An aspartate in a short loop, with more acids just along the chain, gives this site its character: a patch of negative charge beside a small greasy surface. It belongs to a SnoaL-like domain-containing protein, and the binder facing it is an antibody Fv, with heavy chain HC and light chain LC. The structures are all predicted, and each verdict on binding rests on scores computed from those interfaces, not on measurement.

Target: MPSRREADGAEPESGRQGGDANGEGPGDERDKRGPVALARAYYGALDTGEYDRLRSLLDPGFVQNRPDRTFEGRDRFVAFMRDERPNTDTTHVVERVYPAGPGVAVRGRLLDADGEELFAFVDVFGVEDGRLTALETYAADS

Starting binder: VH: EVQLQQSGPELEKPGASVKISCMASGYTFTDDDMNWVKQSNGKSLEWIGNIYPGNGDTRYNQKFKDKATLTVDKSSSTAYMQLKSLTSEDSAVYYCARGHVPTKNSSVLAYWGQGTSVTVSS VL: DIVMTQSPATLSVTPGDRVSLSCRASQSLIKLFHWYQQKSHESPRLLIKYVKPTNIPSRFSGSGSGSDFTLSINSVEPEDVGVYYCQNAVTLPLTFGSGTKLEIK

Computed backbone of the complex, before any changes:
């Protein structure tokens, strides 16, 4: 996994009080992150199951379009990632990053825990005010 | 070698409860989700839910959340499923099943118990 | 919930035949699906993980993506009798097709 050391995922989120973590970012380095750093932090939060951190990266109106469904709203998206994924022990391998004006596109592969590739993808992120606003996910066929 | 050994057949009356066990061996019981699947009429397969023995977290198919209760006993490496308020529609074979690798991955069910038949007579 | 529709319900074949079993999902699964085989009086057995065979005979293969998937057996043997199920692996609840029963005629 490429390391952007500013995205520290050292502590699992079991036991975090979700009631006080409303997704407001403190005045930290996330407020100053560029699109590439936000995308990498997004994958890091997903791969480590840090859902409060994931929530803090997303605009409240975050929308994801992907081949199987659309998520409208940050809260629905984060709840799905926490509760409805059959496999939460995955790794996003970032292969190439393409800056795209205010956003970023990422080409990568999703691996399961034994390193087997589930599929290859291109994620196109929209970014505003230091938060992810949109994600279009394209999965490669065969 | 991974083995999942289930308790024997149950014959029950309507309104009763039954508790089915699934004893795991050949891996670290607390490392992986344990899944439960209902097979009706020898064909229809329905996922009931799973439990992570490491912390007891459960996820239920909404169809079964008021019917089934999943628990574990870590000291005996045994998972349990209790079915309550039995009706004839609960007559089925019930399987415990585990994922391919010992991780929190319930997307694939690679190891299955032998099944426990539950018959609810009217 | 994702609905998995299998066809045909029953397939009667002669040993050596090439057969295909169809599974259609009510929405895209990308490639996140599995095939199981269940022989009489046995538990289901994982046959295909995603589109890739597990440790199984080479005559079995899986294909497809999105919402349409196929399990192929290029030369059926008598030991292949059983019921074959596809399974959604993209979201909970996990859902299964109703099965295709393979019989020898």
């Amino acid at each position: 996994m490429p390391s952007r050391r500013e995205a520290d995922g050292a502590e699992p989120e079991s036991g975090r009080q979700g009631g006080d973590a409303n997704g407001e970012g403190p005045g930290d380095e996330r407020d100053k992150r560029g699109p590439v750093a936000l995308a990498r932090a997004y994958y890091g939060a997903l791969d480590t199951g840090e859902y409060d951190r994931l929530r803090s990266l997303l605009d409240p109106g975050f929308v994801q379009n992907r081949p199987d469904r659309t998520f409208e709203g940050r809260d629905r998206f984060v709840a799905f990632m926490r509760d409805e994924r059959p496999n939460t022990d995955t790794t996003h391998v970032v292969e190439r990053v393409y800056p795209a004006g205010p956003g970023v596109a990422v080409r990568g592969r999703l691996l399961d825990a034994d390193g087997e590739e589930l599929f290859a993808f291109v994620d196109v992120f929209g970014v505003e005010d230091g938060r992810l606003t949109a994600l279009e996910t394209y999965a490669a066929d065969s | 070698e991974v083995q999942l050994q289930q308790s024997g057949p149950e014959l029950e009356k309507p309104g009763a409860s039954v508790k089915i066990s699934c004893m795991a061996s050949g891996y670290t019981f607390t490392d992986d989700d344990m899944n439960w699947v209902k097979q009706s009429n020898g064909k229809s397969l329905e996922w009931i839910g799973n439990i992570y023995p490491g912390n007891g977290d459960t996820r239920y198919n909404q169809k079964f959340k008021d019917k089934a209760t999943l628990t574990v006993d870590k000291s005996s490496s045994t998972a349990y499923m209790q079915l309550k308020s039995l009706t004839s529609e609960d007559s089925a074979v019930y399987y415990c099943a585990r994922g391919h690798v010992p991780t929190k991955n319930s997307s694939v069910l690679a190891y299955w118990g032998q099944g426990t038949s539950v018959t609810v007579s009217s | 919930d994702i609905v998995m529709t299998q066809s045909p319900a029953t397939l009667s074949v002669t040993p050596g035949d090439r057969v295909s079993l169809s599974c259609r999902a009510s929405q895209s699964l990308i490639k996140l699906f599995h095939w199981y085989q269940q022989k009489s009086h046995e538990s289901p057995r994982l046959l295909i993980k995603y589109v890739k065979p597990t440790n199984i005979p080479s005559r079995f293969s899986g294909s497809g993506s999105g919402s349409d998937f196929t399990l192929s057996i290029n030369s059926v043997e008598p030991e292949d009798v059983g019921v074959y199920y596809c399974q959604n692996a993209v979201t909970l609840p996990l859902t299964f097709g109703s099965g295709t029963k393979l019989e020898i005629k």

Antibody residues are numbered sequentially along each chain. The aspartate is target D114, flanked by D112, E116 and E117. L118 and F119 supply the greasy surface, and the loop from E84 to D89 forms another edge. In the starting model, LC K49 forms salt bridges with D114 and E116, LC I30 and L32 rest on F119, and HC S106 and LC L92 pair backbone to backbone with P86 and E84. This is the first running best.

The first variant carries one swap, HC V101L. V101 sits in CDR-H3 and packs against target D114.

With V101L in place, the target is predicted to be engaged about as well as by the running best, which stays unchanged. L101 has no lasting contact of its own, while HC T103 now reaches D114. One greasy side chain has replaced another beside an acid, so little was probably at stake.

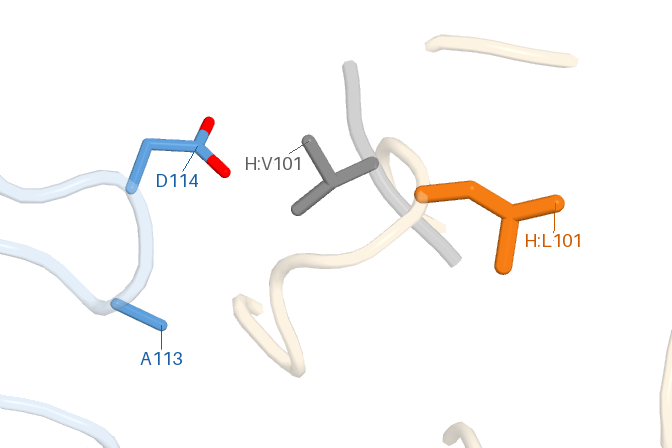
HC V101L beside target A113 and D114, with the old side chain in gray, the new one in orange and the target in blue. The close-ups each come from a single predicted structure, whose polar contacts are dashed; the text follows the consensus of the predictions, so the two can differ.

Next come LC K31S + K49N + T91Y. K31, in CDR-L1, lies against target D141 and S142. K49, a framework residue, holds the salt bridges to D114 and E116. T91, in CDR-L3, touches R69 and F80 and hydrogen-bonds to the backbone of E84.

Together the three seem to diminish predicted affinity greatly, and the starting design remains the running best. The model no longer places the new residues reliably. Two positive charges have left an acidic site, a likely part of the loss, though T91Y may share the blame.

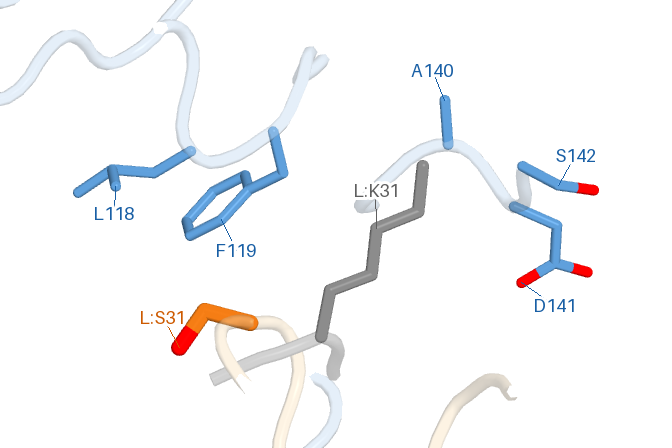
LC K31S laid onto the earlier pose, near target L118, F119, A140, D141 and S142.

The following variant combines HC S106A with LC L32R + K52A. S106 pairs through its backbone with target P86, L32 packs on F119, and K52, in CDR-L2, makes slight contact with E116 and E117.

Set against the running best, this variant is predicted to be a much weaker binder, and it is set aside. Its interface cannot be placed with confidence. L32R puts a charge where a greasy side chain met F119, which plausibly hurts, but the three swaps cannot be separated.

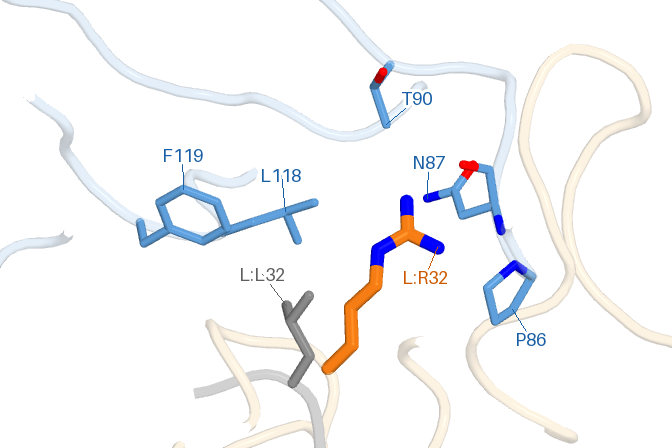
LC L32R laid onto the earlier pose, near target P86, N87, T90, L118 and F119.

HC V101Y + LC K31R + V90L are tried next. V101 still packs on target D114 and K31 on D141 and S142, while V90, in CDR-L3, makes only light contact around R66, D68, F80 and P86.

With these swaps in place, the target is predicted to be engaged far better than by the running best, and all three are carried forward. R31 hydrogen-bonds to the backbone of E117 and L118 and packs on L118, F119 and D141. L90 now packs on D68, whereas Y101 finds no steady partner. The larger light-chain side chains probably help by filling more of the surface, though no swap is isolated.

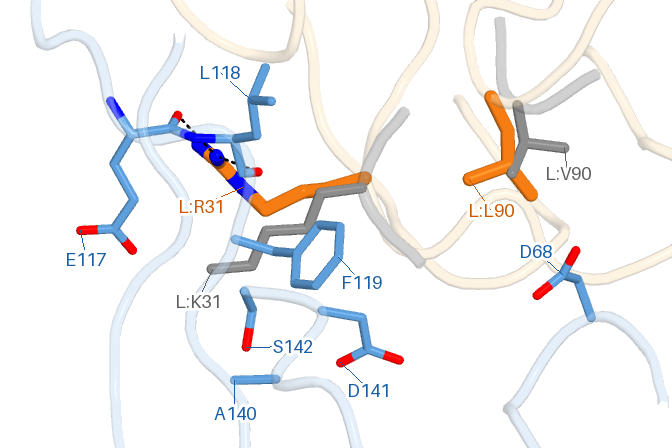
LC K31R and V90L near target D68, E117, L118, F119, A140, D141 and S142.

A single swap follows, LC Q27L. Q27, in CDR-L1, hydrogen-bonds through its side chain to the backbone of target D68.

Q27L seems to enhance predicted affinity, and L27 joins the running best. The new leucine only grazes D68 and R69, and the hydrogen bond is gone. The contacts do not explain the gain.

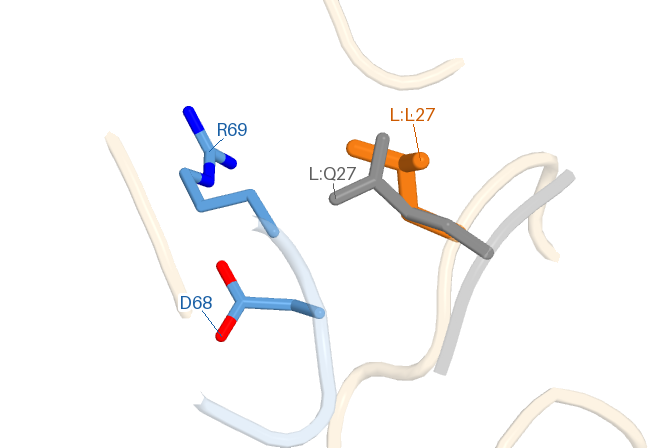
LC Q27L near target D68 and R69.

HC D57Q + LC Y50R + L92K come next. The backbone of D57, in CDR-H2, hydrogen-bonds to target R4. Y50, in CDR-L2, packs on L118. L92, in CDR-L3, pairs backbone to backbone with E84 and packs along E84, R85 and P86.

The variant, set against the running best, is predicted to be a far weaker binder, and it is not kept. None of the three new residues has a dependable placement. Two packed side chains have become charged at once, which likely costs nonpolar contact, but the share of each is unknown.

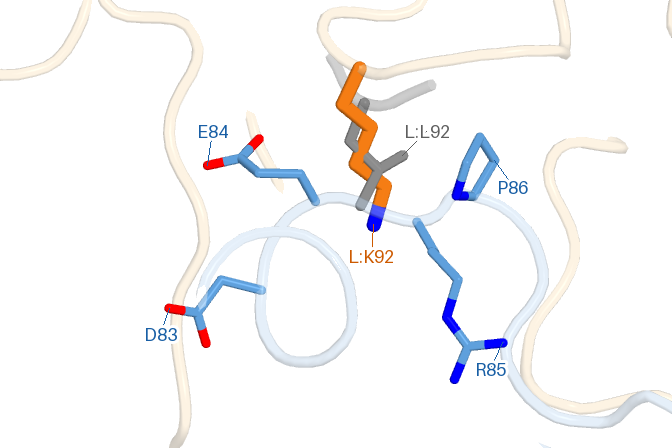
LC L92K near target D83, E84, R85 and P86.

LC L27Q + R31K + L90V restore three earlier light-chain residues while HC Y101 stays. Before the swaps, L27 grazes target D68 and R69, R31 holds the backbone of E117 and L118 and packs on L118 and F119, and L90 packs on D68.

With all three in place, the target is predicted to be engaged far worse than by the running best, which stands. K31 shifts to D141 and S142, V90 makes only light contact, and Q27 touches what L27 did. HC D33 and Y52 also lose their hold on the target's R4 and R5. The light-chain trio evidently matters as a group in these models, probably in part through the size of R31 and L90.

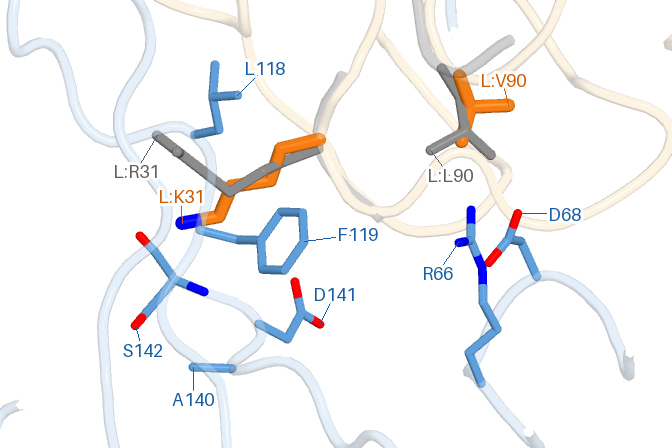
LC R31K and L90V near target R66, D68, L118, F119, A140, D141 and S142.

HC N50D + Y52R + LC R31K form the next variant. N50, in CDR-H2, hydrogen-bonds to target R4. Its neighbor Y52 packs on R4, R5 and E6 and bonds to the backbone of R5. R31 is as before.

These swaps seem to diminish predicted affinity, and they are dropped. D50 does gain a salt bridge with R4, and R52 one with D89, but R52 also sits near R4 and R5, like charge against like. K31 keeps only its packing on F119. That repulsion and the thinner contact at LC 31 are both plausible costs.

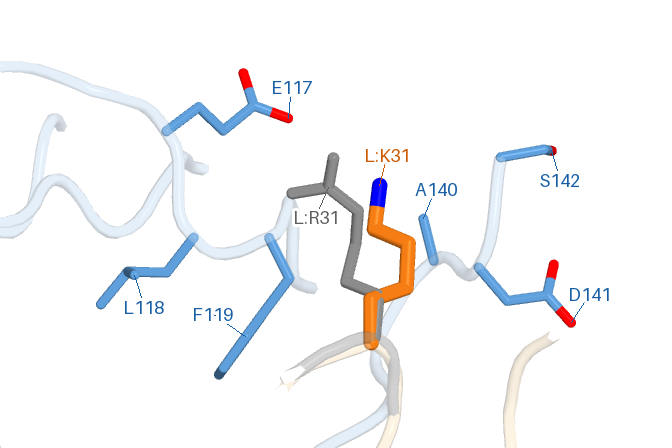
LC R31K near target E117, L118, F119, A140, D141 and S142.

Next are HC S106H + LC T54Q + A89N. S106 now only brushes target P86 and N87, T54 in CDR-L2 has no steady contact, and A89 in CDR-L3 lightly meets P86.

This variant, set against the running best, is predicted to be a stronger binder, and its three swaps are carried forward. N89 hydrogen-bonds to N87, and H106 spreads light contact from P86 to D114. HC H100 now hydrogen-bonds to D114, and Y101 packs on A113 and D114. Several heavy-chain contacts with R4 disappear. The added polar contact at N89 is a likely contributor, while Q54 still touches nothing.

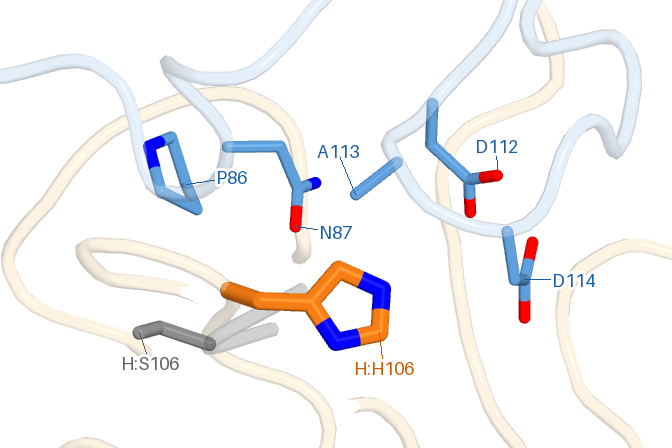
HC S106H near target P86, N87, D112, A113 and D114.

HC S107T + LC S28V + I30R are next. S107 bonds to target P86 through both backbone and side chain, and its backbone also reaches N87. S28 packs on P67, and I30 nestles against P67, F119 and A139.

With the three in place, the target is predicted to be engaged far worse than by the running best, which is retained. The new residues have no trustworthy position. I30R sets a charge among largely nonpolar neighbors, a probable penalty, though S107T disturbs a busy contact too.

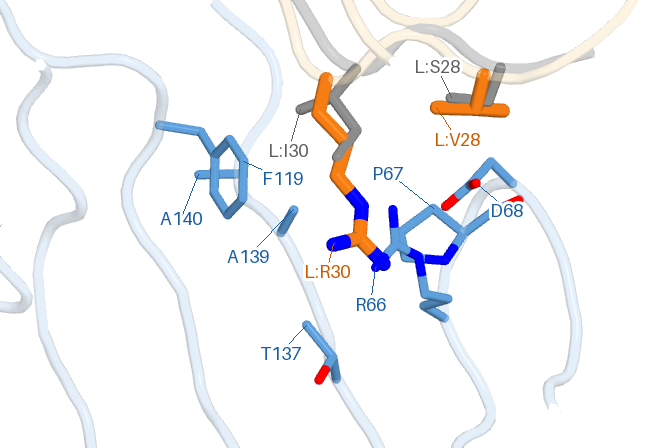
LC I30R and S28V laid onto the earlier pose, near target R66, P67, D68, F119, T137, A139 and A140.

LC Y50F is tested alone. Y50 packs on target L118, and the swap removes only its hydroxyl.

Y50F seems to diminish predicted affinity, so Y50 stays. F50 still packs on L118, but contacts elsewhere vanish: HC S107 and LC N89 with N87, and LC T91 with R69. The hydroxyl appears to be worth keeping, though the contacts do not show why.

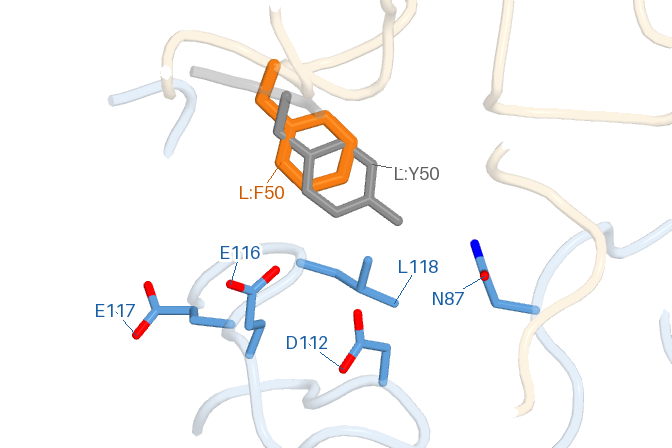
LC Y50F near target N87, D112, E116, E117 and L118.

Y50F returns in LC L27Q + Y50F + V51G. L27 grazes target D68 and R69, Y50 packs on L118, and V51 has no steady contact.

The variant, set against the running best, is predicted to be a far weaker binder, and it is rejected. The modelled interface is no longer reliable. Y50F alone carries a smaller predicted loss, so the rest presumably comes from L27Q, V51G or their combination.

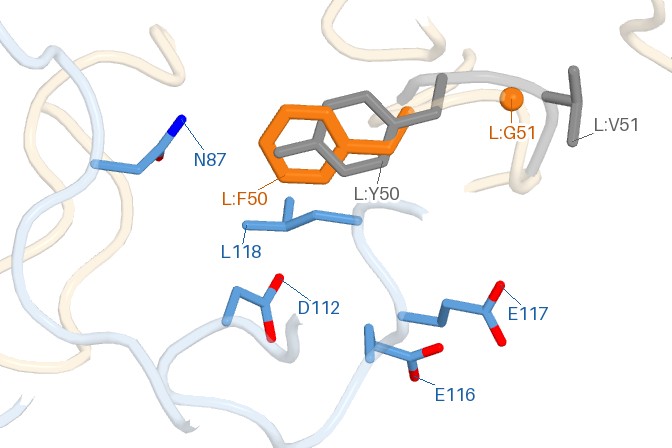
LC Y50F and V51G near target N87, D112, E116, E117 and L118.

Another single swap is HC Y101E. Y101 packs on target A113 and D114.

With Y101E in place, the target is predicted to be engaged worse than by the running best, and Y101 is kept. E101 has no steady contact, H100 loses its hydrogen bond to D114, and T103 leaves D89 for D114. A negative side chain facing an acidic patch probably repels it.

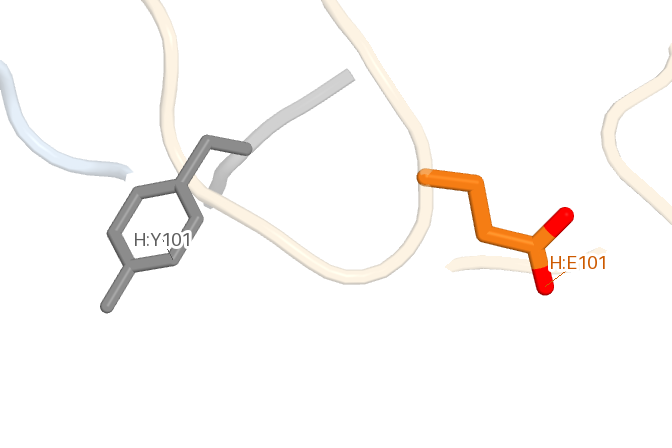
HC Y101E with the old binder laid onto the new pose, where no target residue lies close enough to be drawn.

HC H100T + Y101K + LC L90V follow. H100 hydrogen-bonds to target D114, Y101 packs on A113 and D114, and L90 packs on D68.

Together they seem to diminish predicted affinity, and the running best holds. T100 keeps the bond to D114, K101 still packs there, and H106 gains contacts with N87, A113 and D114. Yet V90 only grazes D68 and P86, and LC T91 loses R69. The smaller V90 may be part of the cost; a positive charge at HC 101 is evidently not enough to offset it.

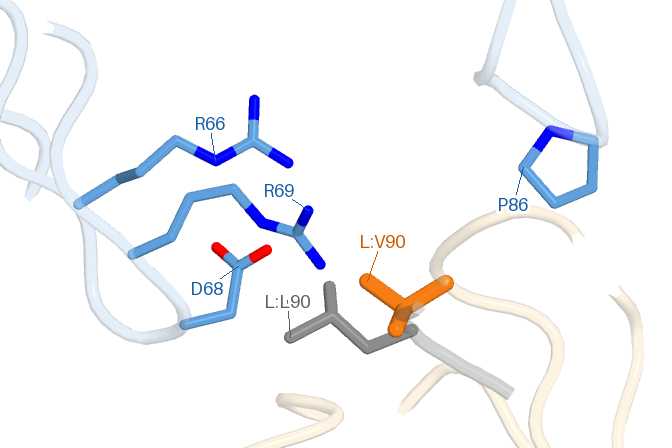
LC L90V near target R66, D68, R69 and P86.

The next variant joins HC Y101S with LC R31K + L90Y. Y101 packs on target A113 and D114. R31 now forms a salt bridge with E117, bonds to the backbone of L118 and packs on S142. L90 packs on D68.

This variant, set against the running best, is predicted to be a much weaker binder, and it is not adopted. Y90 gains hydrogen bonds to R66 and D68, but S101 keeps only A113, and K31 only S142. Losing the salt bridge to E117 and the bulk of Y101 plausibly outweighs what Y90 adds.

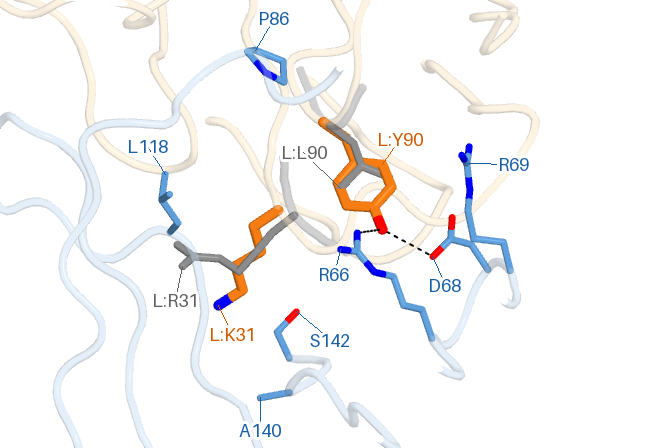
LC R31K and L90Y near target R66, D68, R69, P86, L118, A140 and S142.

The overall best is therefore the variant that brought in HC S106H + LC T54Q + A89N, on top of HC V101Y and LC Q27L + K31R + V90L. It is predicted to bind far better than the starting design.

Final binder: VH: EVQLQQSGPELEKPGASVKISCMASGYTFTDDDMNWVKQSNGKSLEWIGNIYPGNGDTRYNQKFKDKATLTVDKSSSTAYMQLKSLTSEDSAVYYCARGHYPTKNHSVLAYWGQGTSVTVSS VL: DIVMTQSPATLSVTPGDRVSLSCRASLSLIRLFHWYQQKSHESPRLLIKYVKPQNIPSRFSGSGSGSDFTLSINSVEPEDVGVYYCQNNLTLPLTFGSGTKLEIK

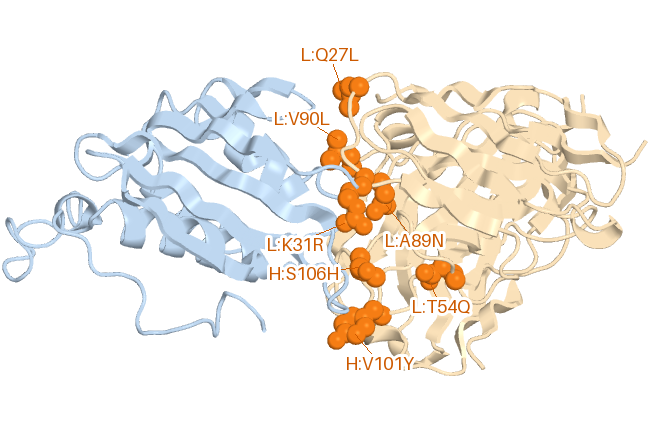
The whole final complex, with the target in pale blue, the binder in pale orange and the side chains that differ from the start as orange spheres.

What the predictions favor is a binder that answers each part of this surface in kind. Toward the acids, they favor positive charge on the light chain: K49 and K52 near D112, D114 and E116, and arginine at LC 31, where every return to lysine came in a weaker variant, though never alone. At HC 101, tyrosine suits A113 and D114; glutamate is the clearest thing to avoid, since it was tested by itself.

Toward L118, F119 and P67, LC I30 and L32 should stay greasy, as arginine at either appeared only in failing combinations. LC Y50 should keep its hydroxyl, a lesson from a single swap. Leucine at LC 27 is also favored on its own evidence, without a clear contact to explain it, and leucine at LC 90 is favored over valine or tyrosine, less certainly.

Along the E84 to D89 loop, small polar groups and backbone pairing do the work: HC S107, LC N89 and the backbone of LC L92. Bulk or charge there is a risk, not a proven fault. Contacts with the target's R4 look dispensable, since several vanished as predicted binding improved.